Q: The target is a NIPSNAP family containing protein from Bosea: MIHQLRIYEIFERNKGAFHARFRDHAMRIMARHGFQIVAMWETASAGRTEFAYILAWPDNETRTAHWTTFLADPEWIEIKRVTSIEYGNLVGIVEDRIMTLTDYSPTGAISA

The starting nanobody, numbered sequentially along its chain, is: QVQLQESGGGLVQAGGSLRLSCTTSGFTSPLLVVSWFRQAPGEEREFVGAIIAADGQAWYADSVKGRFTISRDNAKNTFYLQMNSLKTEDTAVYYCAAIDAKRASISDNYDYWGQGTQVTVSS

Folding the sequences together gives this model.
Amino acid sequence: MIHQLRIYEIFERNKGAFHARFRDHAMRIMARHGFQIVAMWETASAGRTEFAYILAWPDNETRTAHWTTFLADPEWIEIKRVTSIEYGNLVGIVEDRIMTLTDYSPTGAISA
Amino acid sequence: QVQLQESGGGLVQAGGSLRLSCTTSGFTSPLLVVSWFRQAPGEEREFVGAIIAADGQAWYADSVKGRFTISRDNAKNTFYLQMNSLKTEDTAVYYCAAIDAKRASISDNYDYWGQGTQVTVSS
């Protein structure tokens, strides 16, 4: 099992549109492609507003395959294009980290 | 430098056929999706169809489904839009656009756009 930390720069001017897109569309489309979202947060850090979330994957091969099918999803591509026209980019800089759970992590902290 | 260039536009009578080409060059990573869009004067740019570069699976807007077909020739780095049973409402500038596989998780829109090719369907 591996975990993937995603940190998005988002923008105070249009973060309402970001949250609506993620909540109402991205989550269900991700679920259709076998994503397992552990948790999602909003924070202010380093002089910017951030949206952070953790994904759980059985292995790196599964992670790569499901990201490919999600990103090629016709509905998701069109939703991103339409919101980009109306609001501009909703996401700025993206940080992406593949993580391995330490053996001293509390049991059940990020697994069901 | 990544470039998309459309060709094959022109004048055609209603009911006729035309094939557009989108030649891709200069990319350093695989494309994920190549799409066709069109824009008539005074109108917003409209999605026509798309193809997954790796496996050739394609999908289309309802207005063109059954009449238009997208295909690829990976050896030539070229994607095609075959347009059959053309109607006067198909008159537009046609654009190809592409999503870079390495940028798809960080960008909200298509990474690359061609300059467009005019298609005019006369009655």
């Amino acid at each position: 099992m591996i975990h993937q930390l995603r940190i998005y720069e988002i923008f105070e001017r249009n973060k309402g549109a970001f949250h609506a897109r993620f909540r109402d569309h991205a989550m269900r489309i991700m679920a259709r492609h076998g994503f397992q979202i552990v948790a999602m947060w909003e924070t202010a850090s380093a002089g910017r507003t951030e949206f952070a979330y953790i994904l759980a994957w059985p292995d790196n091969e599964t992670r790569t395959a499901h990201w490919t099918t999600f990103l090629a999803d016709p509905e998701w591509i069109e939703i991103k294009r339409v919101t980009s026209i109306e609001y501009g980019n909703l996401v700025g800089i993206v940080e992406d980290r593949i993580m391995t759970l330490t053996d001293y992590s509390p049991t059940g902290a990020i697994s069901a | 430098q990544v470039q998309l260039q459309e060709s094959g536009g022109g004048l055609v009578q209603a009911g006729g056929s035309l094939r557009l080409s989108c030649t891709t060059s200069g990319f350093t990573s695989p494309l994920l999706v190549v799409s066709w869009f069109r824009q008539a004067p005074g109108e917003e740019r409209e999605f026509v169809g798309a193809i997954i570069a790796a496996d050739g699976q394609a999908w289309y807007a309802d207005s063109v489904k059954g009449r238009f077909t997208i295909s690829r020739d990976n050896a030539k780095n070229t994607f095609y839009l075959q347009m059959n049973s053309l109607k006067t409402e198909d008159t537009a500038v046609y654009y190809c656009a592409a999503i870079d596989a390495k940028r798809a998780s960080i960008s909200d829109n298509y990474d690359y756009w061609g300059q467009g090719t005019q298609v005019t369907v006369s009655s």

A: All structures and binding outcomes here are computer predictions, not measurements.

Q: Does binding survive the binder swap Asp108Leu intact?

A: No, it is predicted to weaken sharply. In CDR3, Asp108 forms a salt bridge with target Arg21 and a hydrogen bond to the backbone of target Leu90. Leucine can make neither, and the mutant has no reliable pose. The starting design remains the baseline.

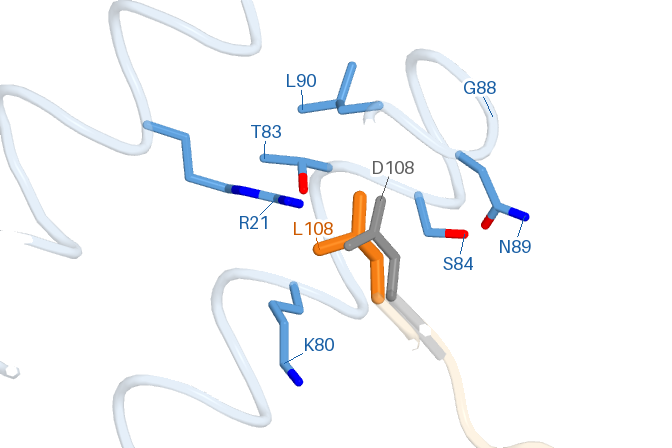
Asp108Leu overlaid on the earlier pose, with the old side chain gray, the new one orange, and target residues including Arg21 and Leu90 blue. The close-ups each come from a single predicted structure, whose polar contacts are dashed; some don't hold up in repeat predictions, and the text doesn't count them.

Q: With Tyr110Arg, would the binder hold the target more firmly?

A: No, far less firmly in the prediction. This CDR3 tyrosine rests against target Ile77 and Arg81, so arginine may cost packing and bring positive charges together. The mutant cannot be placed with confidence.

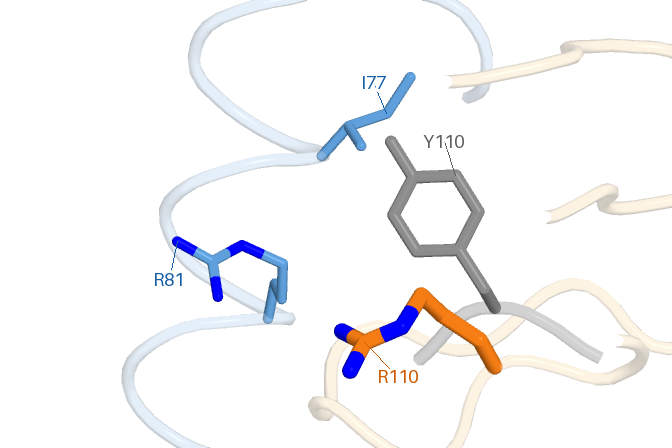
Tyr110Arg overlaid on the earlier pose, beside target Ile77 and Arg81.

Q: Can I order Asn109Asp without worrying about losing binding?

A: No, binding is expected to drop. Asn109, in CDR3, touches target Arg81 and hydrogen-bonds to Ser84. Aspartate keeps the shape but trades a hydrogen-bond donor for a charge, which may matter, though the mutant's pose is uncertain.

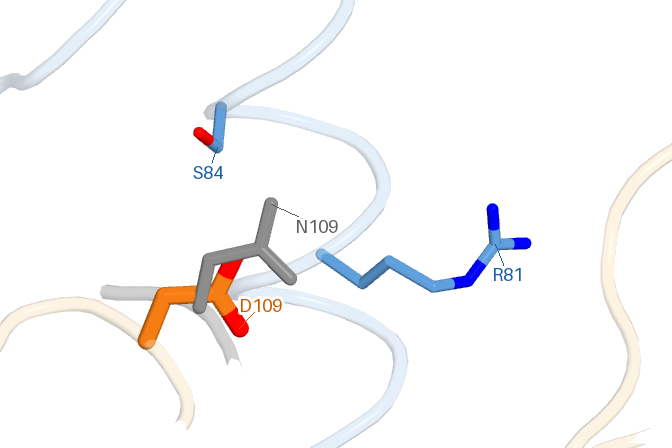
Asn109Asp with target Arg81 and Ser84.

Q: Is complex formation favoured or disfavoured by Asn109Glu?

A: Strongly disfavoured, as modelled. No dependable pose shows what replaces the contacts with target Arg81 and Ser84. Both acids lose, suggesting that negative charge suits this position poorly despite the nearby arginine.

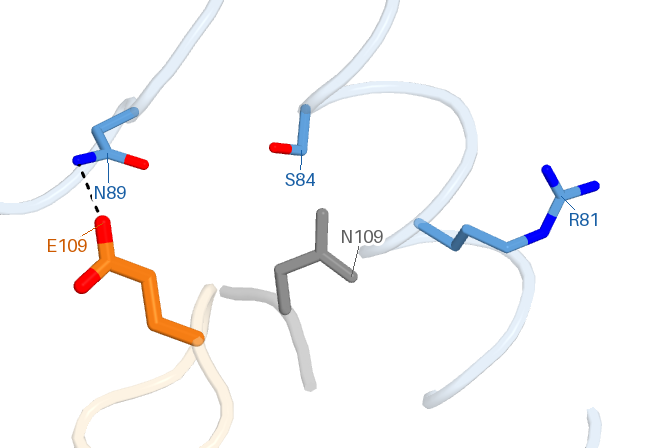
Asn109Glu with target Arg81, Ser84 and Asn89.

Q: Is Ser105Tyr a help, a hindrance or neither?

A: A predicted help, and this mutant becomes the baseline. The CDR3 serine touches target Trp67 and Leu71, and its backbone hydrogen-bonds to Arg6. Tyrosine keeps all that, lies against target Asp96 and adds hydrogen bonds to Gln4, Arg63 and Asp96. Its ring seems to carry the hydroxyl to polar partners that serine cannot reach.

Elsewhere, binder Phe47 meets target Arg81 and binder Trp59 bonds to target Glu78, while binder Val33 and Tyr110 ease off target Ala72 and Ile77 respectively.

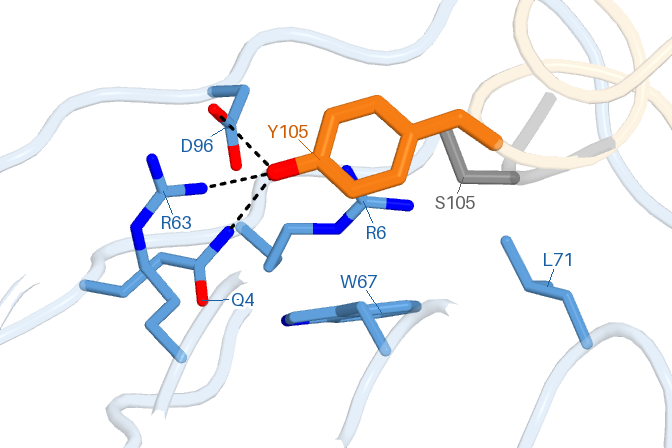
Ser105Tyr among target Gln4, Arg6, Arg63, Trp67, Leu71 and Asp96.

Q: Does Leu32Val push affinity up or down?

A: Computed affinity goes far down. In CDR1, Leu32 sits against Leu71 and Ala72 on a target helix, whereas the shorter valine meets Thr68 instead. In this background the exchange appears costly, even though binder Asp108 gains a backbone hydrogen bond to target Lys80.

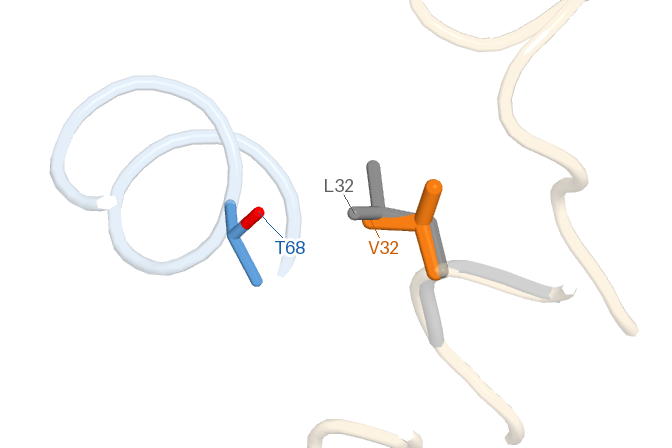
Leu32Val near target Thr68, with the old binder overlaid on the new pose.

Q: Does binding come through Trp59Leu intact?

A: No, predicted binding falls steeply. Trp59, in CDR2, covers target Pro74 and Ile77 and hydrogen-bonds to Glu78. Leucine has neither the broad ring nor its donor nitrogen, which may be why no convincing pose emerges.

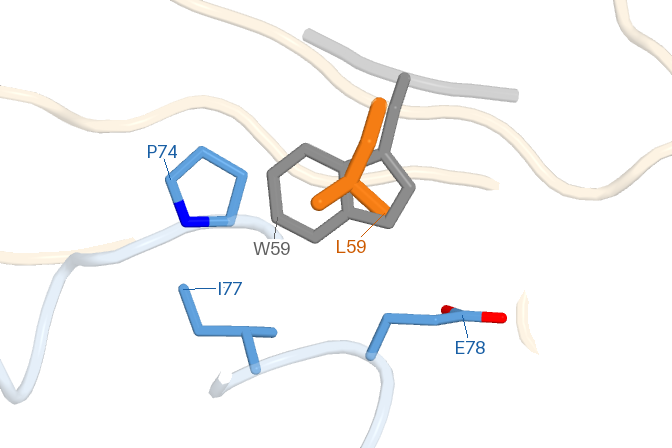
Trp59Leu with target Pro74, Ile77 and Glu78.

Q: Would Ala101Phe give a firmer hold?

A: Yes, the modelled hold is firmer, and the swap joins the baseline. The CDR3 alanine only grazes target Leu71, while phenylalanine settles against Thr68 and Leu71, probably covering helix surface that a methyl group leaves open. Binder Tyr105 also gains packing with target Arg6.

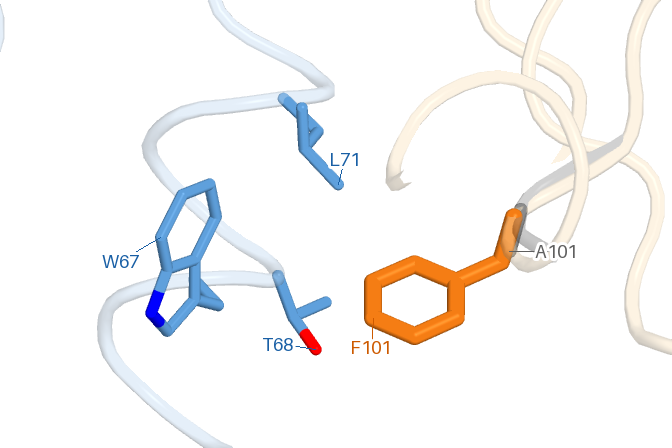
Ala101Phe with target Trp67, Thr68 and Leu71.

Q: Can I make Trp59Pro without losing binding?

A: No, a large loss is predicted. Proline makes no lasting contact where tryptophan engages target Pro74, Ile77 and Glu78, and it may also distort the backbone. Binder Ile106 leaves target Val94, and binder Asn109 loses its hydrogen bond to target Ser84.

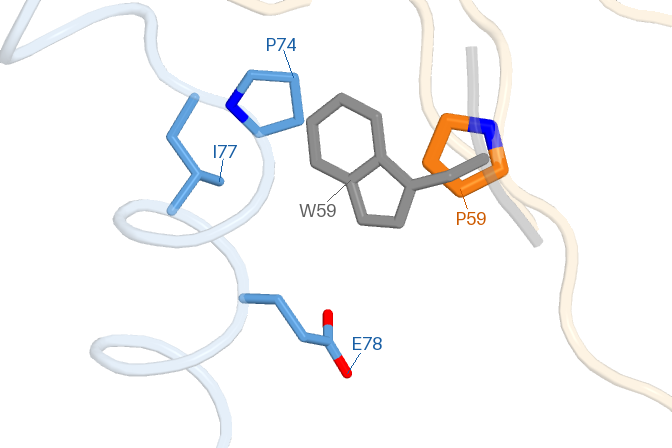
Trp59Pro with target Pro74, Ile77 and Glu78.

Q: Does Trp59Asp favour or disfavour the complex?

A: It heavily disfavours it in the prediction. Aspartate finds a salt bridge with target Arg81, but gives up the ring's packing and sits near the like charge of Glu78. Binder Tyr105 and Ile106 also lose packing with target Arg6 and Val94 respectively. The new ion pair apparently cannot repay those costs.

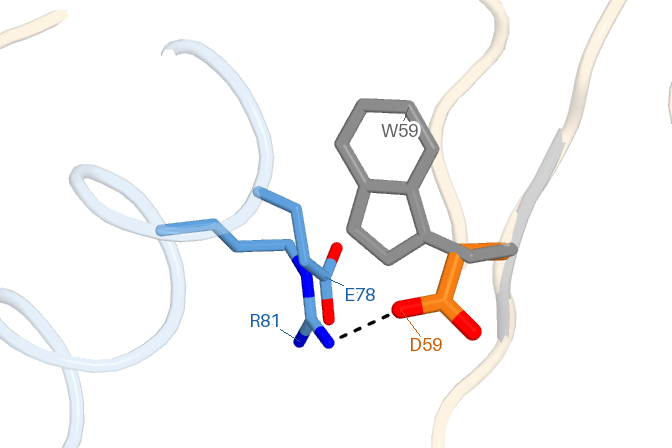
Trp59Asp near target Glu78 and Arg81, with the old binder overlaid on the new pose.

Q: What is your verdict on Leu32Pro together with Tyr105Leu?

A: A major hindrance to predicted binding. Pro32 lets go of target Leu71 and Ala72. Leu105 retains the backbone bond to target Arg6 and contact with Trp67, but none of tyrosine's side-chain hydrogen bonds. The binder shifts, and its Phe47, Trp59 and Asn109 lose interactions too. The blame cannot be divided between the swaps.

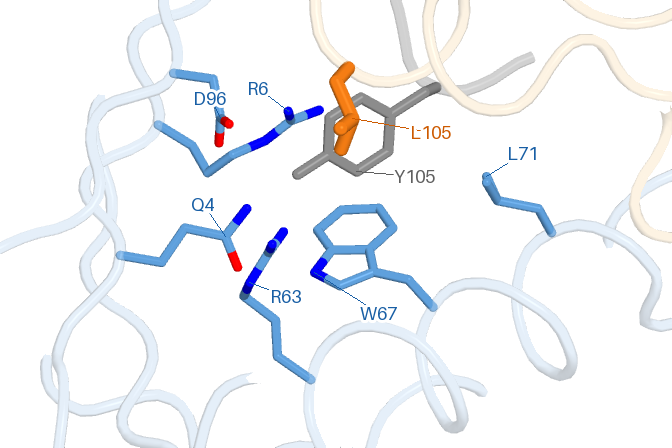
Tyr105Leu among target Gln4, Arg6, Arg63, Trp67 and Asp96.

Q: Which way does Tyr105Asp move affinity?

A: Far down, by computation. Aspartate forms a salt bridge with target Arg6 but forfeits the ring's packing and the bonds to Gln4, Arg63 and Asp96. Binder Phe101 also loses target Leu71. New contacts from binder residues 107 to 109 to target Lys80 and Arg81 do not appear to compensate.

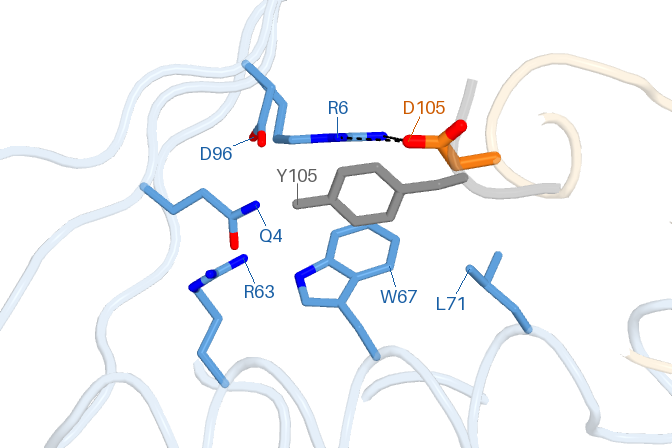
Tyr105Asp among target Gln4, Arg6, Arg63, Trp67 and Asp96.

Q: Does binding survive Ile106Met?

A: Yes, and it is predicted to improve, so Met106 enters the baseline. This CDR3 position keeps its contact with Val94 on a target strand and now reaches Asp96 too. The longer, unbranched side chain probably lies along the strand more easily.

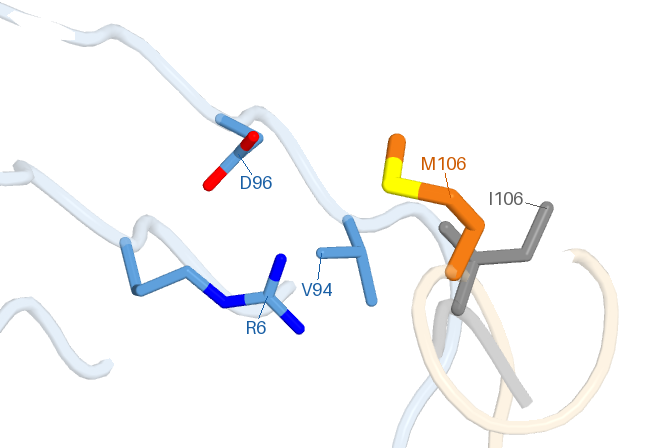
Ile106Met with target Arg6, Val94 and Asp96.

Q: Would the binder grip more firmly with Asp108Trp?

A: No, less firmly, as modelled. Tryptophan trades the salt bridge to target Arg21 and contact with Val91 for packing against Ile77 and Lys80, while binder Ile52 loses target Pro74. With leucine losing here too, the charge seems worth more than hydrophobic bulk.

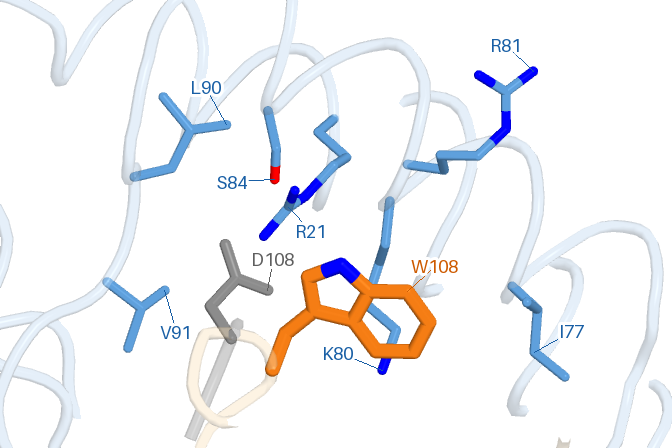
Asp108Trp with target Arg21, Ile77, Lys80 and Val91.

Q: Is Tyr105Trp safe to order?

A: No, binding is expected to drop severely. Tryptophan still touches target Trp67 and Asp96 and keeps the backbone bond to Arg6, but the hydrogen bonds to Gln4, Arg63 and Asp96 vanish. Binder Met106 also slips off target Asp96. An aromatic ring alone seems insufficient.

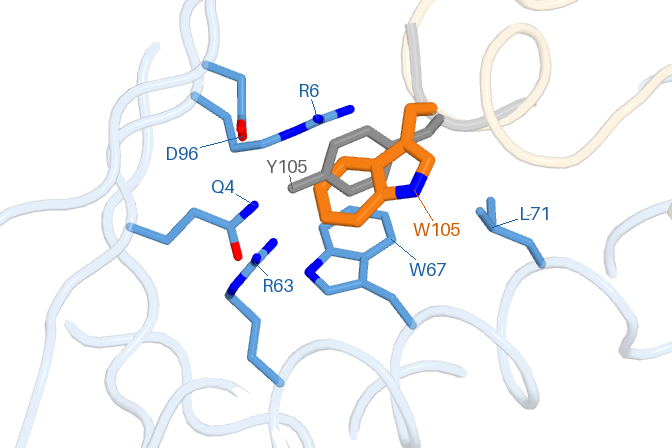
Tyr105Trp among target Gln4, Arg6, Arg63, Trp67 and Asp96.

Q: Is complex formation favoured or disfavoured by Leu32Phe?

A: Greatly disfavoured in the prediction. Leu32 leans on target Leu71 in the baseline, and a rigid ring may be too bulky there, though the mutant gives no trustworthy pose to confirm it.

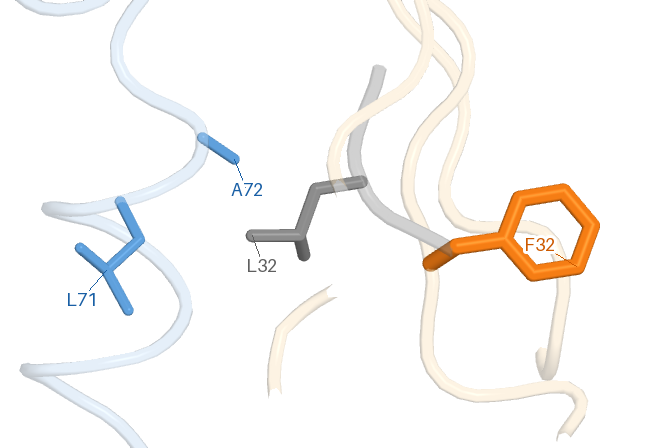
Leu32Phe with target Leu71 and Ala72.

Q: Are Leu32Val and Tyr110Gln together a help, a hindrance or neither?

A: A help to computed binding, and both pass into the baseline. Binder position 32 moves from target Leu71 to Ala72, while position 110 goes from brushing target Ile77 to brushing Asn89. Binder Asp108 gains a backbone bond to target Lys80, and binder Asn109 settles against target Ser84 while losing a hydrogen bond to Asn89.

Leu32Val alone fares badly on an earlier baseline lacking Phe101 and Met106, and Tyr110Gln never appears alone, so neither earns separate credit. The contacts do not clearly explain the reversal.

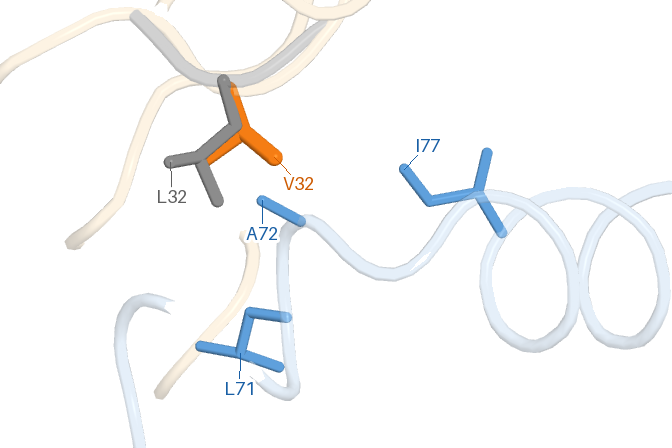
Leu32Val with target Leu71, Ala72 and Ile77.

Q: Does Phe101Tyr push affinity up or down?

A: Neither, it seems from the prediction, so the baseline keeps Phe101. Both rings rest on target Trp67, Thr68 and Leu71, and the added hydroxyl finds no hydrogen-bond partner on the target.

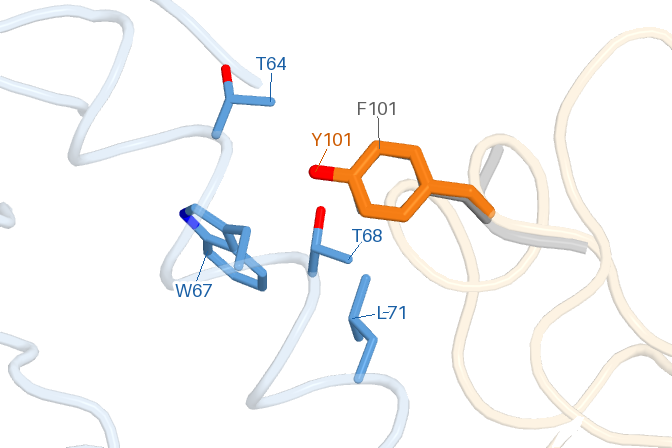
Phe101Tyr with target Thr64, Trp67, Thr68 and Leu71.

Q: Does binding stay intact with Tyr105Thr?

A: No, modelled binding weakens greatly. Threonine keeps only the backbone bond to target Arg6, presumably being too short to deliver its hydroxyl to tyrosine's partners. Binder Gln57 also loses target Pro74, and binder Asp108 loses its bonds to target Lys80 and Leu90.

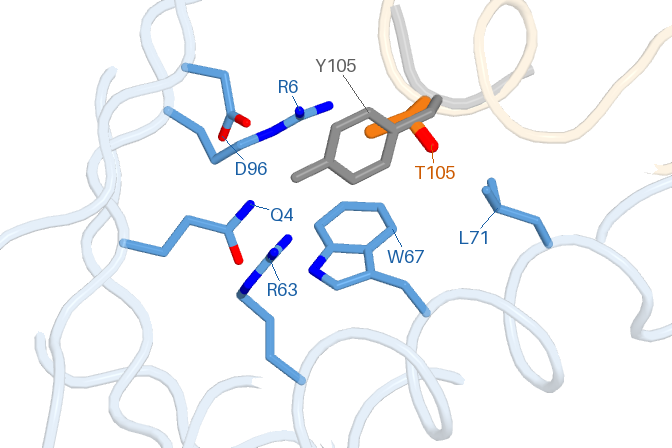
Tyr105Thr among target Gln4, Arg6, Arg63, Trp67 and Asp96.

Q: Which design ranks best overall?

A: The one carrying Leu32Val, Ala101Phe, Ser105Tyr, Ile106Met and Tyr110Gln. It is predicted to bind far better than the start, with a confidently modelled interface. Its sequence is: QVQLQESGGGLVQAGGSLRLSCTTSGFTSPLVVVSWFRQAPGEEREFVGAIIAADGQAWYADSVKGRFTISRDNAKNTFYLQMNSLKTEDTAVYYCAAIDFKRAYMSDNQDYWGQGTQVTVSS

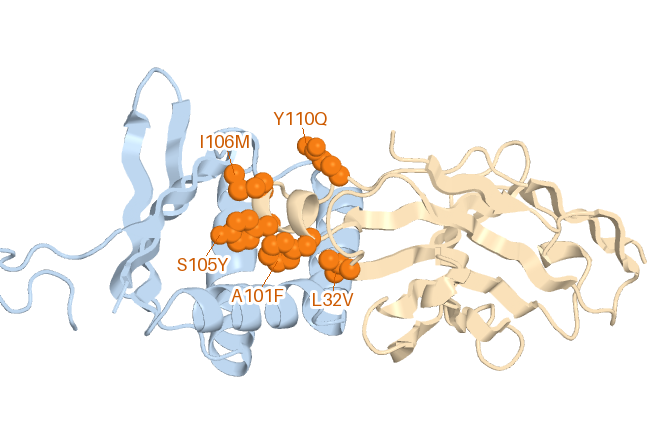
The final complex, with the target pale blue, the binder pale orange and side chains that differ from the start as orange spheres.

Q: What does this target want from a binder?

A: The predictions favour a CDR3 that combines packing with well-placed polar groups. That means tyrosine at 105 to reach target Gln4, Arg63 and Asp96, phenylalanine or tyrosine at 101 against the helix bearing target Leu71, and methionine at 106 along target Val94 and Asp96. They also favour keeping binder Asp108 opposite target Arg21, and a neutral asparagine at 109.

Outside CDR3, they favour tryptophan at 59 over target Pro74, Ile77 and Glu78, and a modest aliphatic side chain at 32, where valine comes out ahead only alongside Gln110 in the later background.

They count against proline or phenylalanine at 32, acids at 109, arginine at 110 and hydrophobic replacements for Asp108. Every tested replacement for Trp59 or Tyr105 comes with a large predicted loss, even when it gains a salt bridge.